# A nanobody against the ribosome maturation factor RimM

The target was RimM from Cyanophyceae, possibly just one domain of it: MTIRPSKTPRSKVASGTAPLVPPDGWMEIGSIVGAQGIKGEVKVYPNSDFPERFERAGERWLWGATDVEPRSIQLQKGYEIPGKGLFVVQLAGIETRSQAENLRGQMLLLPATDRPRLSPGEYHSQDLIGLPVFHGVTGVEVGTVADIFTAGHEILVVSVPNGDGKIAEAMIPFVKEIVPVVDLANRRIEILPPPGLLELYVTAKPLSGFKDLQDLQD

The starting nanobody was: QVQLVESGGGLVQTGGSLRLSCAASGRTFSFFLMGWFRQAPGKEREFVSSISPFGGETFYANSVKGRFTISRDNAKNTVYLQMNSLKAEDTAVYYCAAGLITRDGILRESNVDYWGQGTQVTVSS

The site combined a strand face carrying D147, F149, E169, M171 and P173, a loop from A151 to H153, and a helical stretch with L197, L200 and Y201. The nanobody, numbered sequentially here, met it with all three CDR loops. Every structure and binding effect we discuss was computed, and none was measured.

## The strand face and its neighboring loops

Our first step, swapping in R27M/F31M/R103S, was predicted to leave a far weaker binder. No reliable pose emerged. Binder F31 had rested against target P173, I178, P194 and L197, while R103 had formed salt bridges with D147 and E169, which serine could not replace.

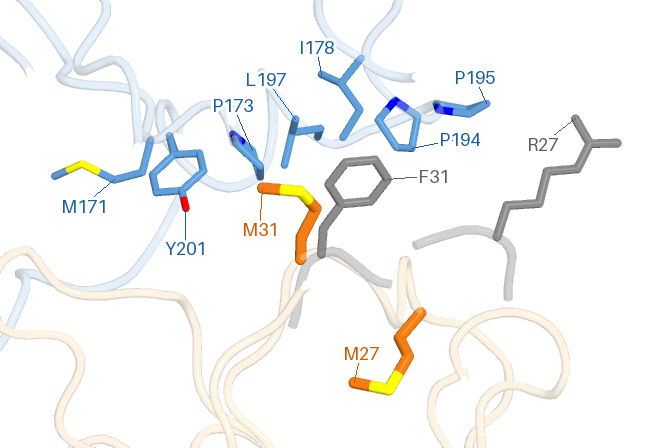
Binder F31M and R27M near target P173, I178, P194 and L197, with old side chains gray, new ones orange and target residues blue. Each close-up shows one of several predicted models, with close polar atoms joined by dashes; the text follows the consensus of the predictions, so the two can differ.

Computationally, the binder carrying F54I/L100F/T102N bound far worse than the starting design. Binder F54 had covered target H153, P173 and V175, and L100 had touched L200 and Y201. Both patches were offered a different shape, but without a credible pose we could not assign blame.

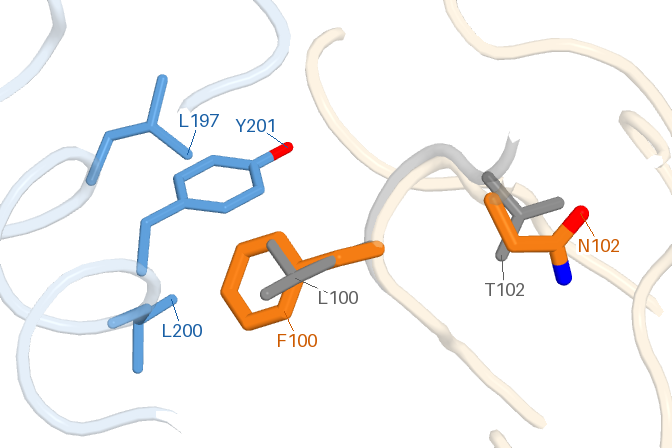
Binder L100F and T102N, overlaid on the earlier pose, beside target L197, L200 and Y201.

E57I/T102L/R103Y seemed very unfavorable to predicted binding, and its placement was uncertain. It removed the charge on binder R103, along with the E57 side chain that had hydrogen-bonded to the backbone of target G152.

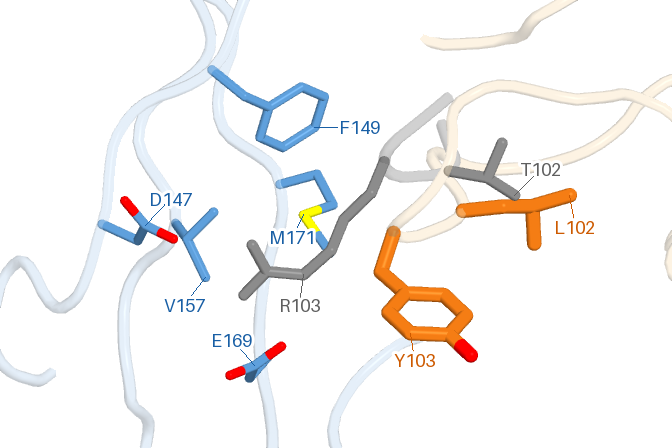
Binder R103Y and T102L, overlaid on the earlier pose, near target D147, F149 and E169.

The T28W/E57L/I101T variant was expected to bind about as strongly as the start, so we kept the original. Binder W28 settled against target P194 and P195, and L57 traded the G152 hydrogen bond for contact with A151. The smaller T101 kept M171 but lost F149 and P173. Gains and losses may have canceled.

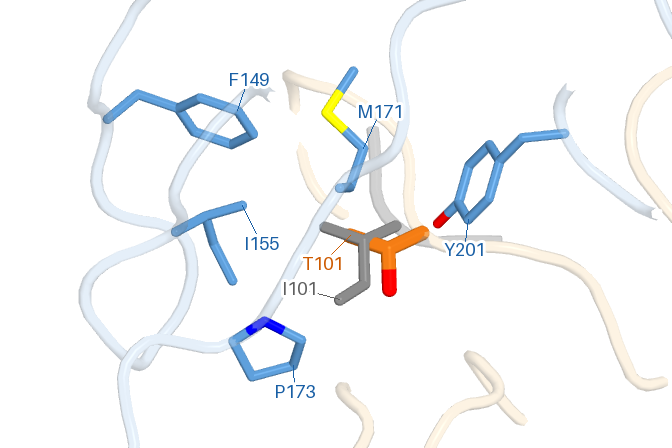
Binder I101T among target F149, I155, M171 and P173.

Swapping in R103S alone left a far weaker binder in the prediction, with no dependable pose. This step isolated the binder's arginine, suggesting that its long, positive reach toward target D147 and E169 anchored the complex.

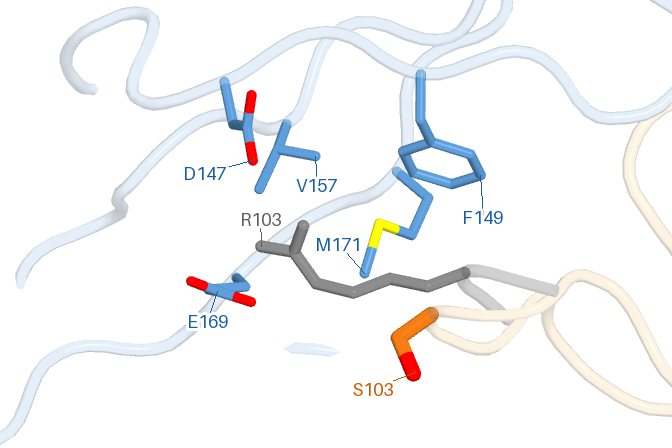
Binder R103S, overlaid on the earlier pose, facing target D147, V157 and E169.

Computationally, F54N/G56R/I101F compared very unfavorably with the start and could not be placed reliably. It made binder position 54 polar, added bulk beside target G152, and put a ring where I101 had fitted against F149, M171 and P173. Any of these could have mattered.

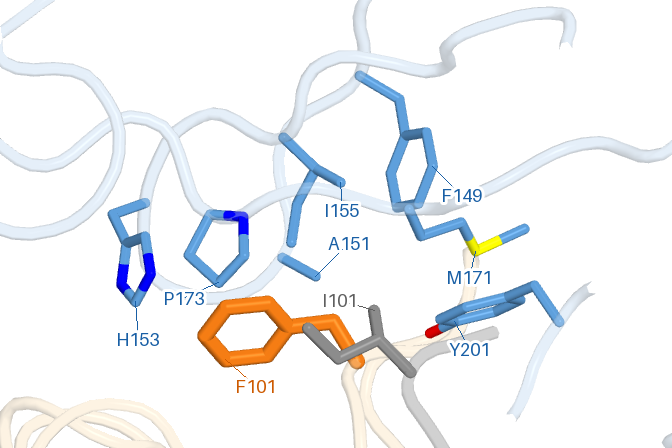
Binder I101F near target F149, I155, M171 and P173.

T102L seemed favorable to predicted binding and became the best design so far. Binder T102 had grazed target F149, and leucine also brushed M171. Such light contacts explained little, though the pose shifted too.

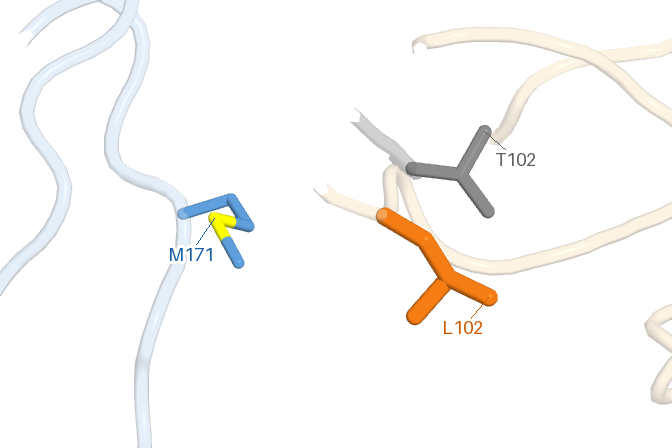
Binder T102L beside target M171.

## The helical stretch and the A151–H153 loop

The R27Q/L102T/D113F variant was predicted to bind more strongly still, and we carried it forward, returning position 102 to threonine. Binder D113, initially paired with target K205, had no stable partner in the T102L pose, whereas F113 lay against A204 and P206. Q27 made no lasting contact. As the pose moved, binder F32 regained L200 and I101 regained P173. The added nonpolar contact plausibly helped, though no substitution was isolated.

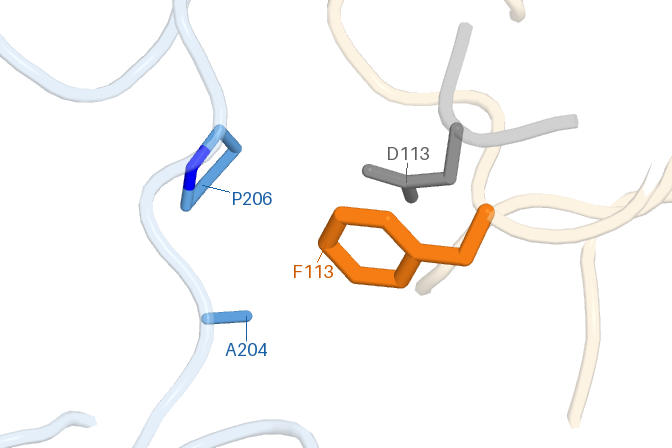
Binder D113F beside target A204 and P206.

Swapping in F54V/E57A/T102V left an equally good binder by prediction, and was not retained. Binder V54 touched target H153 instead of P173 and V175, A57 lost the G152 hydrogen bond, and V102 still only skimmed F149. Binder P53 picked up P173, perhaps compensating, although F32 and F113 each gave up some helix contact.

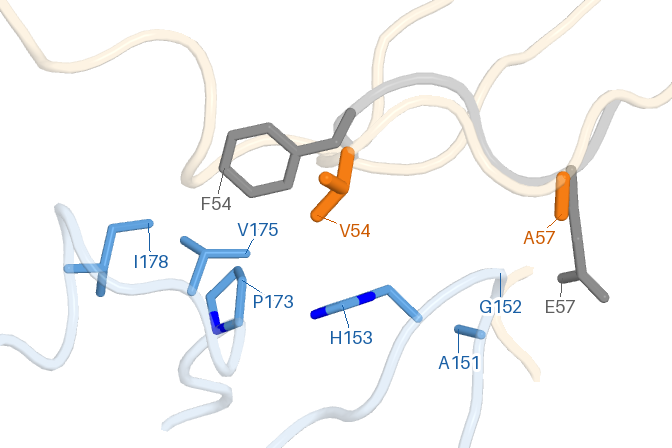
Binder F54V and E57A near target A151, G152, H153, P173 and V175.

Computationally, E57M/L100A/N111D bound favorably compared with the best design so far and replaced it. Binder M57 lay against target A151 and G152 without the hydrogen bond. A100 touched Y201 and K205 rather than L200 and Y201, and the previously unengaged position 111 formed a salt bridge with K205. In the shifted pose F113 reached Y201, perhaps using room freed by the alanine, while R103 let go of E169 but held D147.

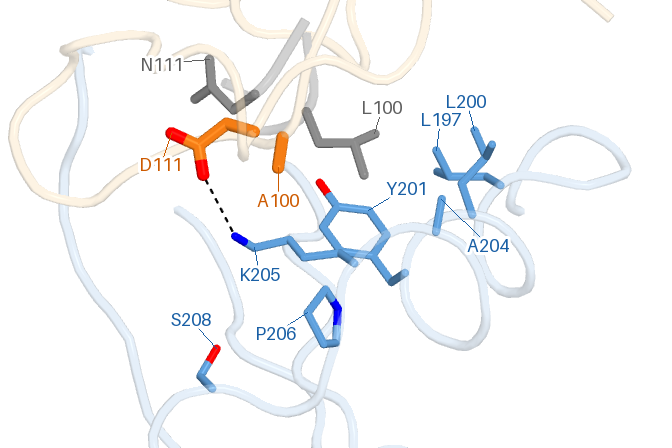
Binder L100A and N111D along target L200, Y201, A204 and K205.

## The proline patch and the acidic edge

F31I/R103P/Y114F seemed strongly unfavorable to modelled binding. Binder I31 kept target P194 and L197 but lost I178, and F114 touched L200 as tyrosine had. P103 contacted F149 and F210 but could not pair with D147. Binder F32 also lost L197, and I101 lost M171. Given R103S, the missing arginine was the likeliest cause.

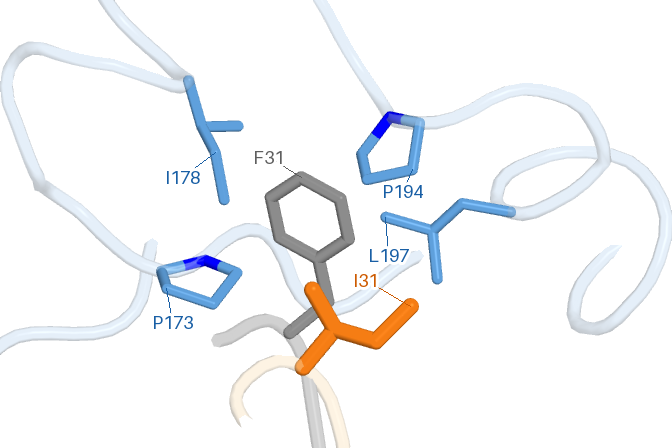
Binder F31I near target P173, I178, P194 and L197.

The S30Y/F54W/Y114N variant was expected to bind less strongly. Binder Y30 gained a hydrogen bond to target E177, and W54 kept phenylalanine's partners, but N114 left L200. In the altered pose, A100 traded K205 for L200 and R103 recovered E169, while F113 lost Y201 and A204. Aromatic cover on the helix may have been worth more than the polar gains.

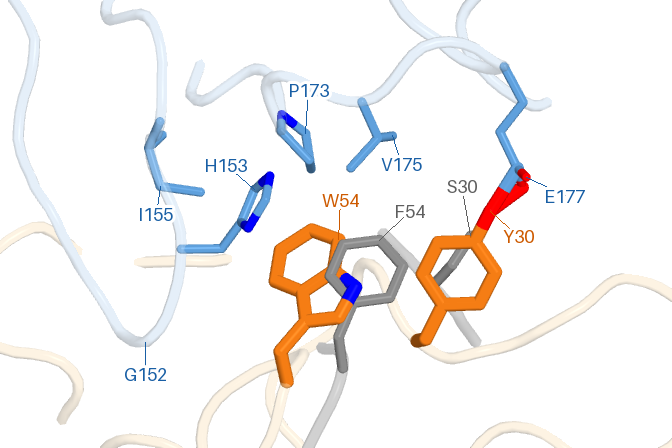
Binder F54W and S30Y near target H153, P173, V175 and E177.

Swapping in S30Y/F54I/R103F gave a far weaker predicted binder with no trustworthy pose. Binder R103 had both paired with target D147 and leaned on F149. Phenylalanine could presumably offer only the second, though the other substitutions may have contributed.

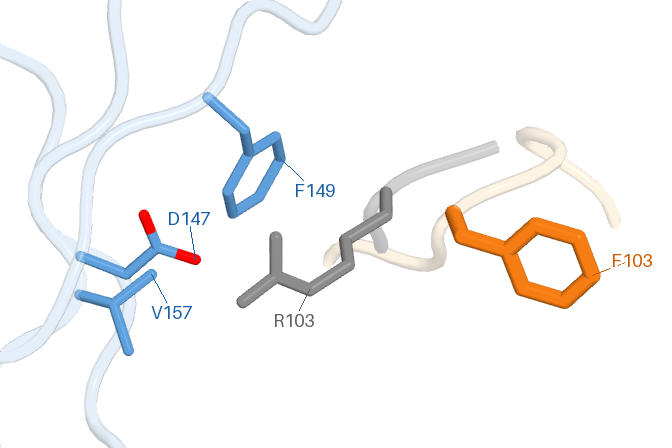
Binder R103F, overlaid on the earlier pose, near target D147, F149 and V157.

Computationally, F32G/G56R/R103W fared far worse than the best design so far, and its pose was unresolved. It removed the binder ring that had covered target L197 and L200, enlarged the residue beside G152, and again left D147 without its arginine.

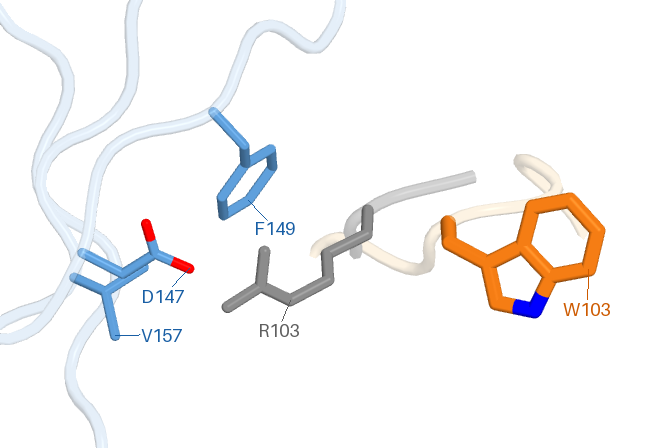
Binder R103W, overlaid on the earlier pose, near target D147, F149 and V157.

F31I/P53I/E109D seemed favorable to predicted binding and became the best design so far. Binder P53 had only brushed target A151, whereas I53 nestled against H153 and P173. I31 again gave up I178, F32 lost L197, and position 109 had no steady partner either way. The new packing at 53 was the most plausible gain. Finding F31I here also strengthened the case against R103P earlier.

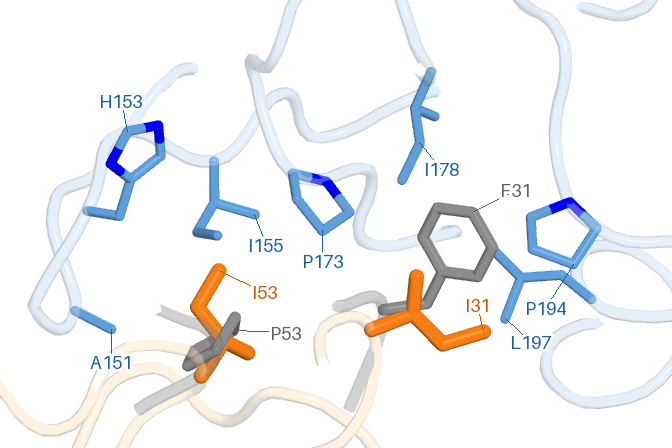
Binder F31I and P53I near target H153, P173, P194 and L197.

## CDR3 between strand and helix

The R103H variant was predicted to bind far less strongly and had no convincing pose. Histidine is shorter than arginine and mostly uncharged at neutral pH, so it probably could not sustain the binder's salt bridge with target D147.

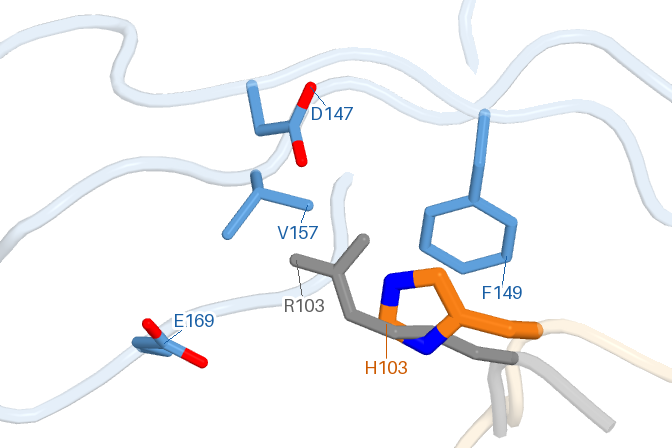
Binder R103H near target D147, F149, V157 and E169.

Swapping in F113D left a far weaker binder in the calculation, again without a secure pose. Binder F113 had covered target L200, Y201 and A204, a nonpolar surface poorly suited to a carboxylate. Yet the starting design had tolerated aspartate here, so the dependence on this ring apparently developed with the other substitutions.

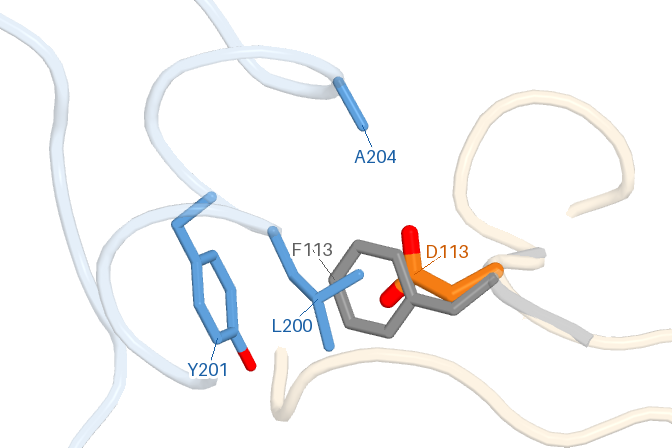
Binder F113D, overlaid on the earlier pose, against target L200, Y201 and A204.

## The whole interface

The best design overall carried R27Q/F31I/P53I/E57M/L100A/E109D/N111D/D113F. It was predicted to bind far better than the start, with a confidently modelled interface: QVQLVESGGGLVQTGGSLRLSCAASGQTFSIFLMGWFRQAPGKEREFVSSISIFGGMTFYANSVKGRFTISRDNAKNTVYLQMNSLKAEDTAVYYCAAGAITRDGILRDSDVFYWGQGTQVTVSS

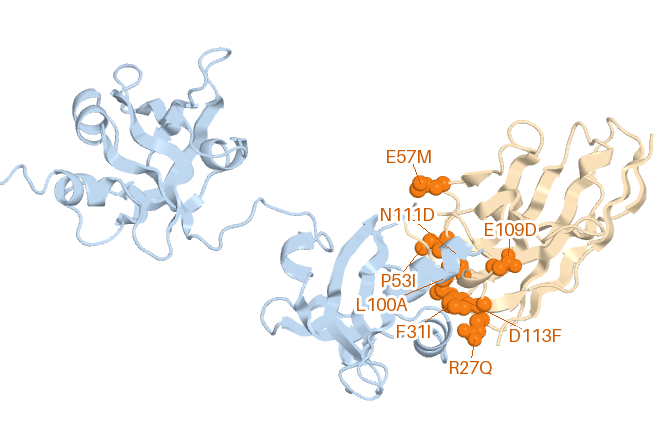
The final complex, with the target pale blue, the binder pale orange and side chains that differ from the start as orange spheres.

The predictions favored a largely nonpolar interface with a charged anchor, binder R103 against target D147 and F149. Every variant lacking that arginine fared far worse. Beside it, binder I101 covered target F149, I155, M171 and P173, and its backbone hydrogen-bonded to Y201.

On the helix, the predictions favored aromatic side chains at binder 32, 113 and 114 around target L200, with F113 extending to Y201 and A204 beside a small A100. Hydrophobic residues completed the site: binder I31 on target P194 and L197, I53 and F54 around H153, P173 and V175, and M57 on A151 and G152. The evidence for these was softer, since they were changed only in groups, and the D111 salt bridge was not among the final design's main contacts.

What the predictions most clearly advised against was replacing R103, even with histidine or a larger ring, and returning an acid to position 113 once its phenylalanine had settled onto the helix.